The target is a toxin from Enterobacterales.

Target sequence: MKLTPLAQEDMESIYLYGLLNFGEEAAERYLSKLENTFSTIAQYRVGTERHEIGRGIYSLPVSSHVIFFLYEVDTVIIVRILHQSQDAVRHLRWI

Starting minibinder sequence: MNIERAKELRKLLEEIYSFFISQGEEFLADVIEDLYDAGFTEKMLEENAAVALDLYEAYRARLS

The predicted pose of the binder on its target:
């Protein structure tokens, strides 16, 4: 499992938002939930294919966010983690 | 949204949730809960129920 640079930035932004609004324990707990969800994606290879974004792009909801990912031969690439209110097509158009 | 279809899909998600709880798979049950909670339209609920069923089937396959 690998994260793109933009997905790493998304994780950092999510953590910072959680820290500033809900405190360190809550932010760390949510980060752990995201990481566990990445493991589920890698282990069970599940998700909704999002043809409107691009061939081979999948999504899976987690709380108020949506994980966007693709499968490579031997790994899962986490492409973005966007809030459910964000425009996925606009943010993922260049993939 | 077709109310009867939505009820069927929510019931399926509840059954899969209960299955994972019965297996001690608390995190997989959390995944099902997120799929349930994210189904705001019939289309989303259909998609999320399909994912839940795929997860259930993949889990069951690993037990054998």
């Amino acid at each position: 499992m690998k994260l793109t640079p933009l997905a790493q930035e998304d994780m950092e932004s999510i953590y910072l938002y959680g820290l500033l609004n809900f405190g360190e324990e809550a932010a760390e707990r949510y980060l752990s939930k995201l990481e566990n969800t990445f493991s589920t994606i890698a282990q069970y290879r599940v998700g909704t294919e999002r043809h409107e974004i691009g061939r081979g792009i999948y999504s899976l909801p987690v709380s108020s966010h949506v994980i966007f990912f693709l499968y490579e031969v031997d790994t899962v690439i986490i492409v973005r983690i966007l809030h459910q209110s964000q425009d996925a097509v606009r943010h993922l158009r260049w993939i | 949204m077709n109310i009867e279809r939505a009820k069927e899909l929510r019931k399926l998600l509840e059954e899969i949730y209960s299955f994972f709880i019965s297996q001690g798979e608390e995190f997989l049950a959390d995944v099902i809960e997120d799929l349930y909670d994210a189904g705001f339209t019939e289309k989303m609920l259909e998609e999320n129920a399909a994912v839940a069923l795929d997860l259930y089937e993949a889990y069951r396959a690993r037990l054998s």

All structures and binding effects described here come from computation, and none has been measured.

## Step 1: E47N

What does E47N, in the binder's third helix, do? Computed binding goes down, so Glu47 stays. Both glutamate and asparagine rest against the target's Thr48, which suggests that the missing charge or shorter reach is responsible.

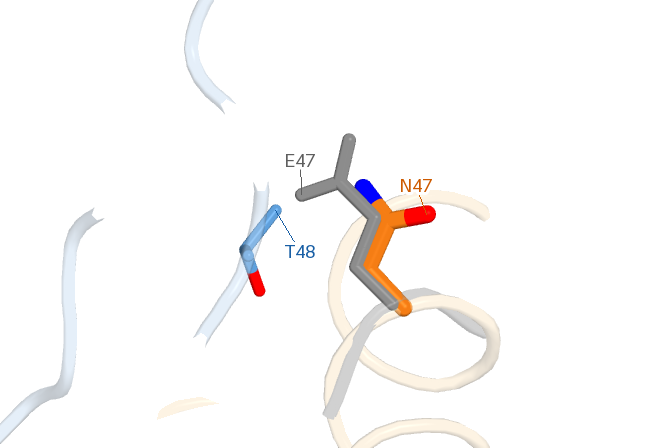
E47N is shown with the old side chain in gray, the new one in orange and the target's Thr48 in blue. Dashes in these pictures mark polar contacts in a single prediction; the discussion ignores those that don't recur across predictions.

## Step 2: L28I

Does moving a side-chain branch with L28I, in the second helix, matter? Predicted affinity is about the same, and the baseline keeps Leu28. Isoleucine still meets the target's Tyr44. The binder's Val31 and Leu55 gain contact with target Thr40 while its Phe27 leaves target Thr37, shifts that may offset each other.

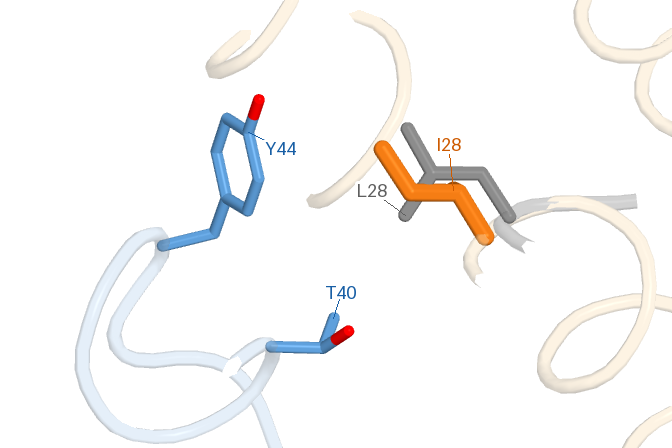
L28I appears beside the target's Thr40 and Tyr44.

## Step 3: F27L

What about F27L, one position earlier? It is predicted to strengthen binding and joins the baseline. Phenylalanine lies against the target's Asn36 and Thr37, whereas leucine touches only Asn36, and the binder's Leu28 now reaches target Thr40. Removing the rigid ring may let this part of the helix settle more comfortably.

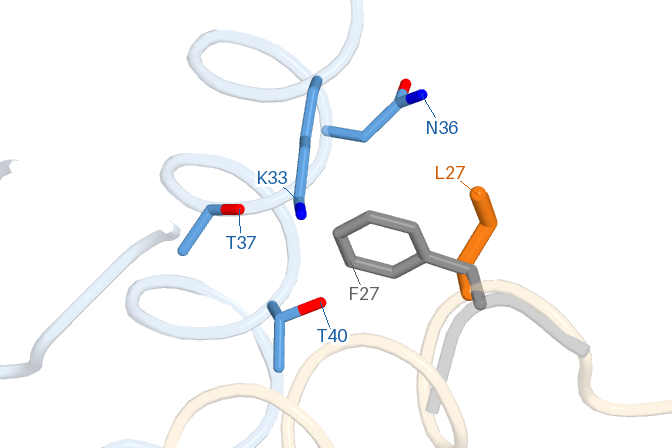
F27L is drawn with the target's Lys33, Asn36, Thr37 and Thr40.

## Step 4: K7E

How does the design respond to K7E, a charge reversal in the first helix? Predicted affinity increases, and Glu7 is carried forward with Leu27. Neither lysine nor glutamate holds a lasting contact with the target, so the contacts do not explain the gain. An effect on the binder's own helix or overall charge is possible.

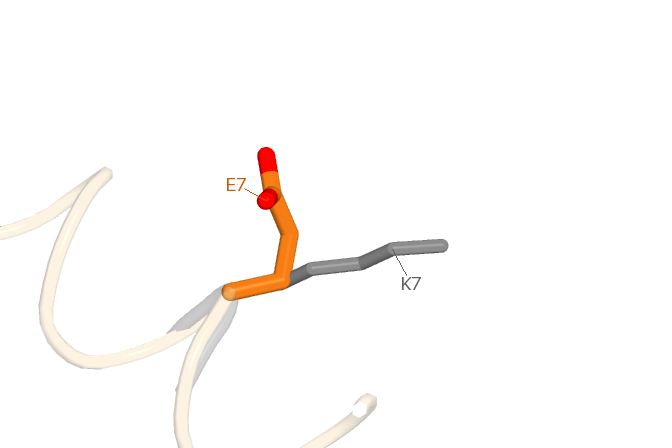
K7E is shown with no target residue near enough to draw.

## Step 5: A58E

What happens when A58E adds an acid to the third helix? The variant is predicted to bind worse and is set aside. Glutamate touches the target's Tyr44 as alanine does, but the binder's Val51 loses target Val46 and its Arg62 loses target Gln43. A negative charge may sit poorly here and disturb its neighbors.

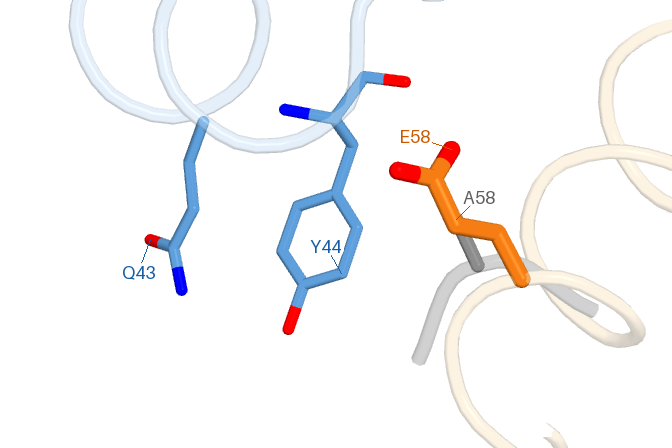
A58E appears with the target's Gln43 and Tyr44.

## Step 6: V51F

How does an aromatic ring fare in the third helix, with V51F? Computed binding goes down sharply, so Val51 remains. Valine fits against the target loop formed by Val46, Gly47 and Thr48, while the variant cannot be placed reliably on the target. The ring is probably too large for that space.

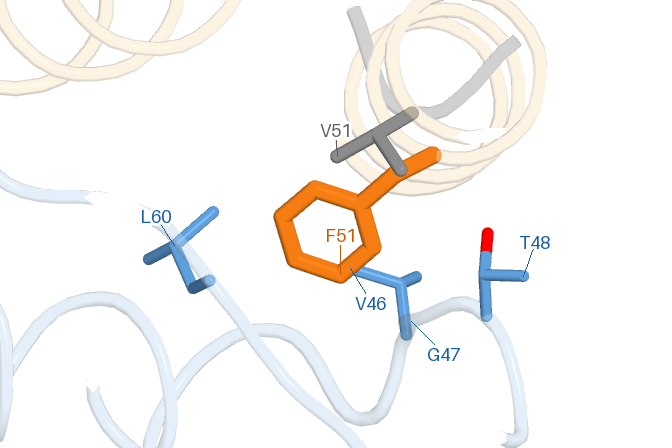
V51F is drawn with the target's Val46, Gly47, Thr48 and Leu60.

## Step 7: L28M

What comes of L28M, which exchanges one hydrophobic side chain for another? Predicted affinity is much lower, and leucine stays. Methionine keeps the contact with the target's Tyr44, but the binder's Val31 parts from target Thr40. Since isoleucine is tolerated, the site may prefer a compact, branched shape to a long, flexible one.

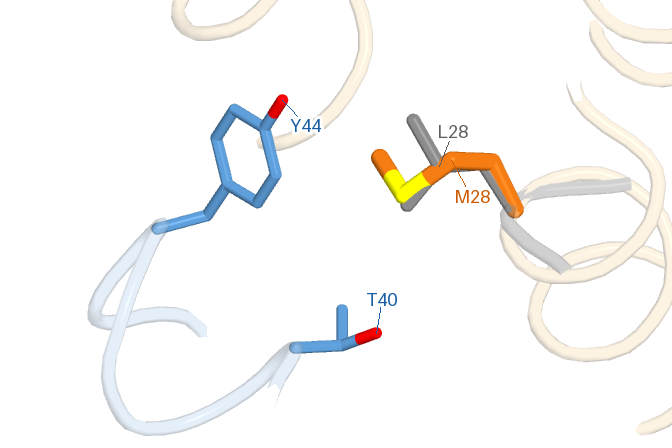
L28M is shown next to the target's Thr40 and Tyr44.

## Step 8: Y59V

Does Y59V, late in the third helix, make a difference? It is predicted to weaken binding and is dropped. Both residues touch the target's Tyr44, but valine likely covers less of that ring than tyrosine does, and it is generally a poor helix former.

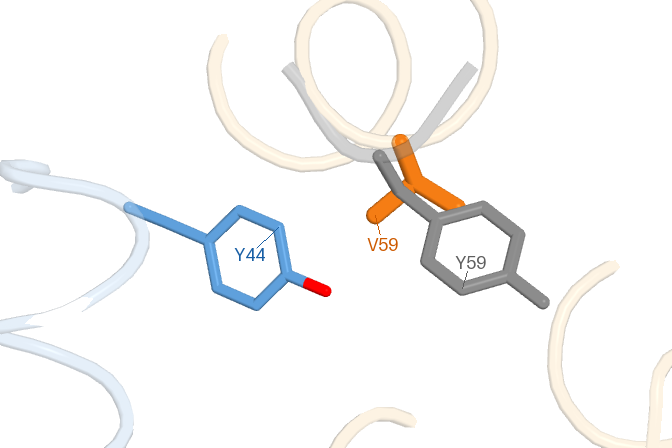
Y59V appears beside the target's Tyr44.

## Step 9: D34Q

What follows when D34Q puts a neutral amide in the second helix? Predicted affinity decreases steeply, so the baseline keeps Asp34. Aspartate forms a salt bridge with the target's Lys33, lies against its Val62 and hydrogen-bonds to its Ser63 backbone. Glutamine retains only the hydrogen bond. New salt bridges, from binder Asp30 to target Lys33 and from binder Glu47 to target Arg50, evidently do not compensate.

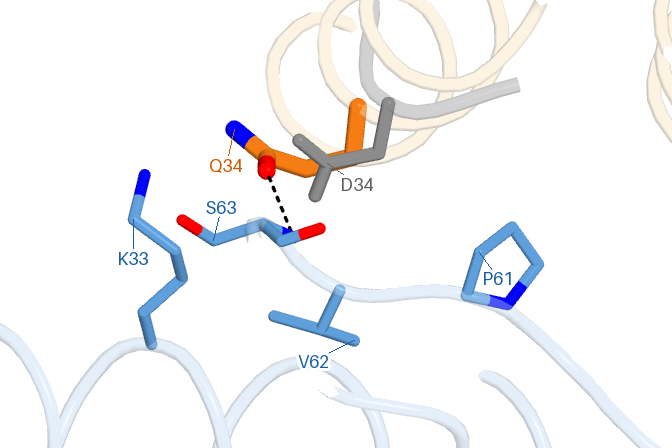
D34Q is drawn with the target's Lys33, Pro61, Val62 and Ser63.

## Step 10: V51T

And V51T, which keeps valine's shape but swaps a methyl for a hydroxyl? Computed binding goes down, and the mutation is not kept. Threonine touches the target's Gly47 and hydrogen-bonds to Thr48, but gives up valine's packing against Val46 and Thr48. The binder's Val31 also loses target Thr40. The loop seems to favor a partner that is nonpolar as well as small.

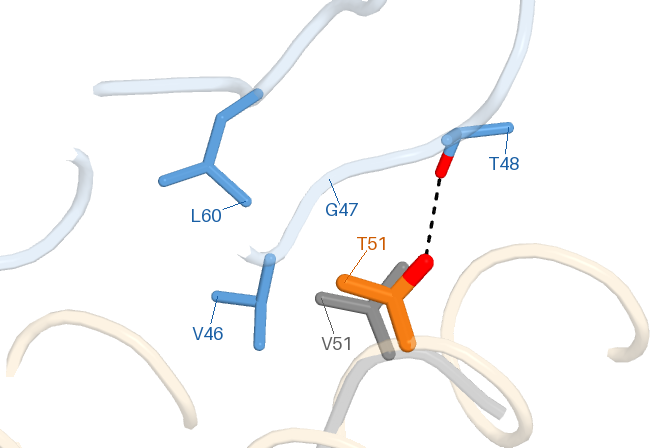
V51T is shown with the target's Val46, Gly47, Thr48 and Leu60.

## Step 11: L27E

What does a charge do in place of leucine, with L27E? Computed binding holds roughly level, and Leu27 stays. Glutamate remains against the target's Asn36 and adds a hydrogen bond to it, while binder Glu47 pairs with target Arg50. The position apparently accepts a polar residue, although the cost of shedding water may cancel the new bonds.

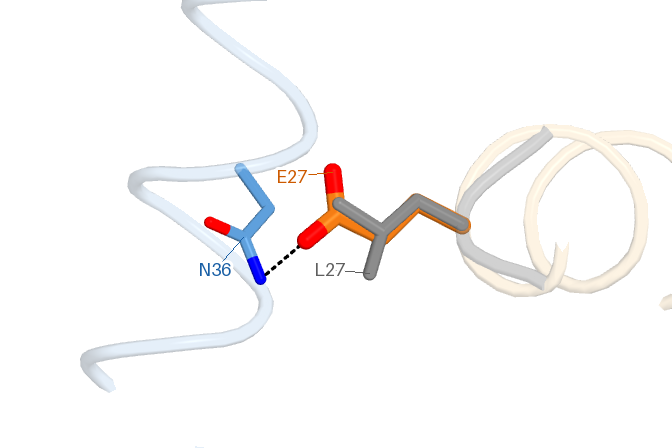
L27E appears next to the target's Asn36.

## Step 12: V31A

What is the effect of V31A, in the second helix? Predicted affinity is lower, so valine is retained. In the current baseline Val31 leans on the target's Thr40, whereas alanine makes no persistent contact. It is probably too short to span the gap.

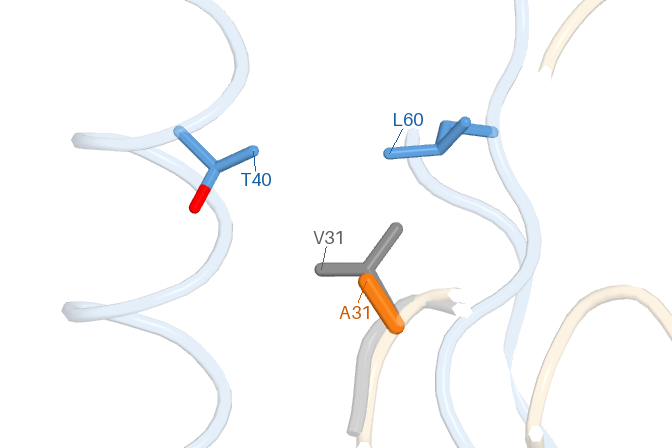
V31A is drawn with the target's Thr40 and Leu60.

## Step 13: S18D

Does S18D, another acid in the first helix, change anything? Predicted affinity is essentially unchanged, and Ser18 remains. Neither residue engages the target consistently. Set beside K7E, this suggests that extra negative charge does not help at every position.

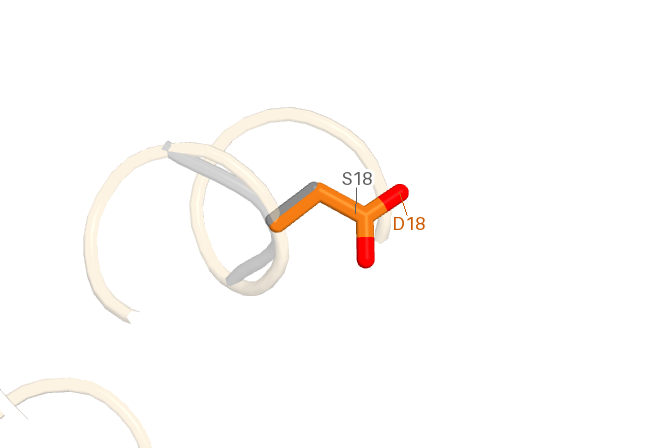
S18D is shown without target residues, as none lies close enough.

## Step 14: L28Y

How does the second helix take a tyrosine, with L28Y? The variant is predicted to bind far worse and is discarded. Leucine nestles against the target's Tyr44, but tyrosine yields no trustworthy arrangement of the complex. Crowding by the ring is a plausible cause, in line with a preference for compact, branched residues here.

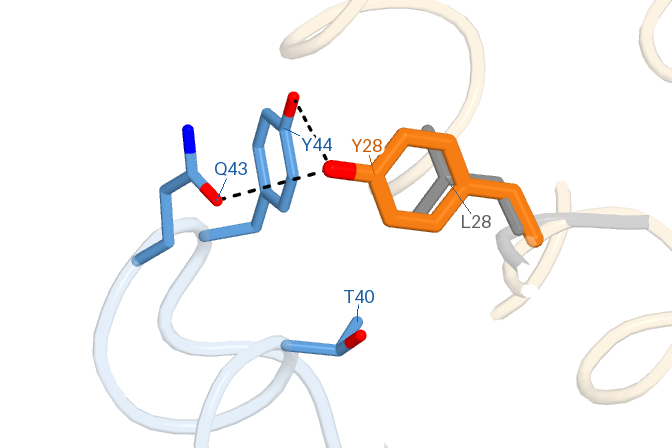
L28Y appears with the target's Thr40, Gln43 and Tyr44.

## Step 15: D34V

What if D34V supplies a small hydrophobic side chain? Computed binding goes down a long way, and Asp34 stays. The variant's position on the target is uncertain, so its contacts cannot be read. Valine's side chain can form neither the salt bridge to target Lys33 nor the hydrogen bond to target Ser63, which likely accounts for the drop.

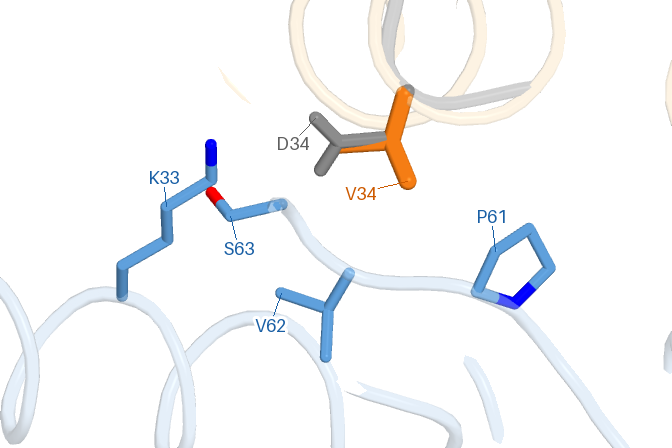
D34V, laid onto the earlier design's pose, is shown with the target's Lys33, Pro61, Val62 and Ser63.

## Step 16: L27F

With Glu7 now present, what does returning to phenylalanine through L27F do? Predicted affinity decreases, so leucine is kept. Either residue touches the target's Asn36, and the variant even gains a salt bridge between binder Glu47 and target Arg50. The contacts leave the loss unexplained, but it agrees with step 3.

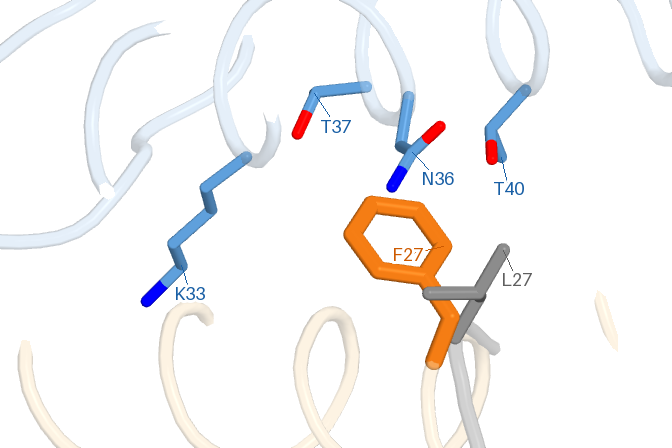
L27F is drawn beside the target's Lys33, Asn36, Thr37 and Thr40.

## Step 17: D34L

How does the longer hydrophobic side chain of D34L compare with the baseline? It is predicted to weaken binding greatly and is not adopted. No dependable model of the complex emerges. With glutamine, valine and leucine all far behind, the target's Lys33 and Ser63 appear to call for a short, negatively charged partner.

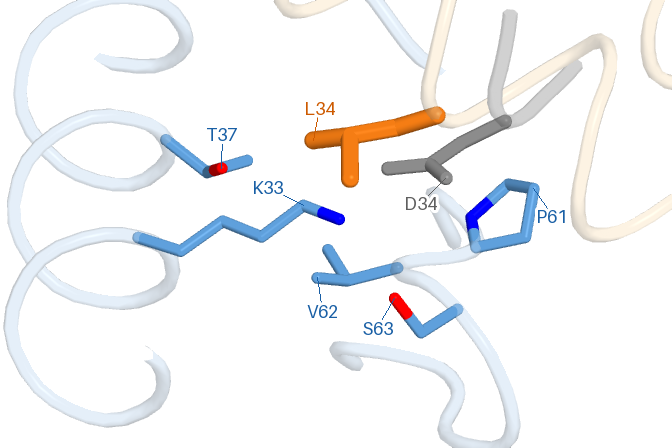
D34L appears with the target's Lys33, Thr37, Pro61, Val62 and Ser63.

## Step 18: A58Q

What does the uncharged amide of A58Q bring? Computed binding stays about where it is, and the baseline is unchanged. Glutamine keeps alanine's contact with the target's Tyr44 and hydrogen-bonds to that residue's backbone. Binder Asp54 replaces Leu55 against target Val46, and binder Arg62 loses target Gln43, so gains and losses may balance.

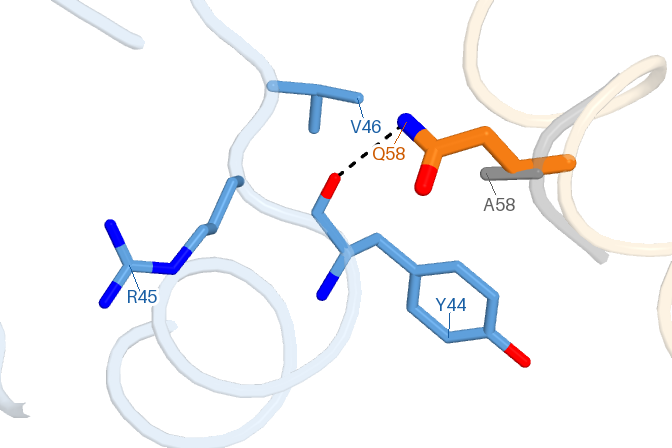
A58Q is shown with the target's Tyr44, Arg45 and Val46.

## Step 19: A58K

And a positive charge at the same position, with A58K? Predicted affinity is higher, and Lys58 enters the baseline. Lysine lies along the target's Tyr44 and, unlike alanine, hydrogen-bonds to the backbone of Tyr44 and Arg45. Binder Asp54 again meets target Val46. Backbone carbonyl oxygens attract a positive amine, which could explain why lysine helps, glutamine makes little difference and glutamate hurts.

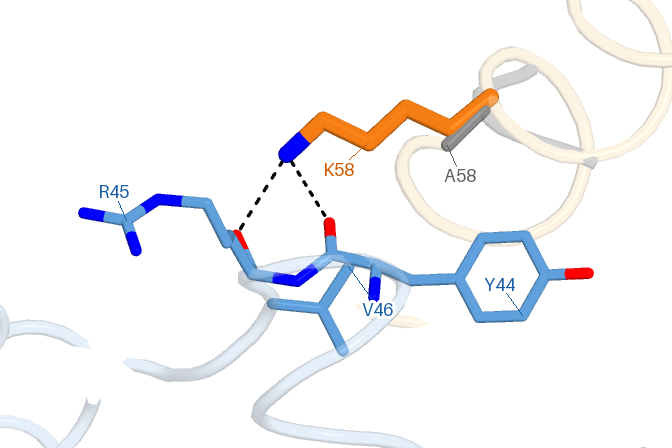
A58K is drawn beside the target's Tyr44, Arg45 and Val46.

## What the predictions favor

The best design in the series carries K7E+F27L+A58K and is predicted to bind far better than the starting one.

Final sequence: MNIERAEELRKLLEEIYSFFISQGEELLADVIEDLYDAGFTEKMLEENAAVALDLYEKYRARLS

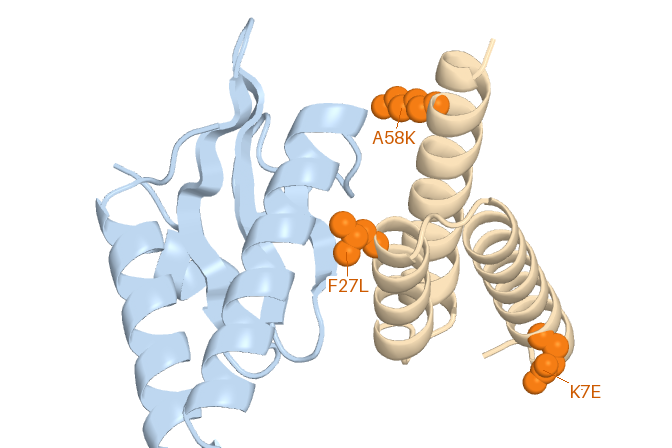
The whole final complex is shown with the target in pale blue, the binder in pale orange and the side chains of K7E+F27L+A58K as orange spheres.

The binder's second and third helices carry the modelled interface, and positions 28, 34 and 51 are the most sensitive of those tried. The predictions favor leucine or isoleucine at 28, against the target's Tyr44, and aspartate at 34, facing target Lys33, Val62 and Ser63. At 51 they favor a small, nonpolar valine against the target loop from Val46 to Thr48.

Around these, they prefer valine at 31 to reach target Thr40, tyrosine at 59 against target Tyr44, and lysine at 58 to bond with the nearby target backbone. Glutamate suits 47, beside target Thr48 and Arg50, and also 7, away from the interface. Leucine or glutamate serves at 27, next to target Asn36.

The predictions argue against aromatic rings at 27, 28 and 51, methionine at 28, threonine at 51 and an acid at 58. They also disfavor shortening the side chains at 31, 47 and 59, and they heavily penalize every replacement tried for the binder's Asp34.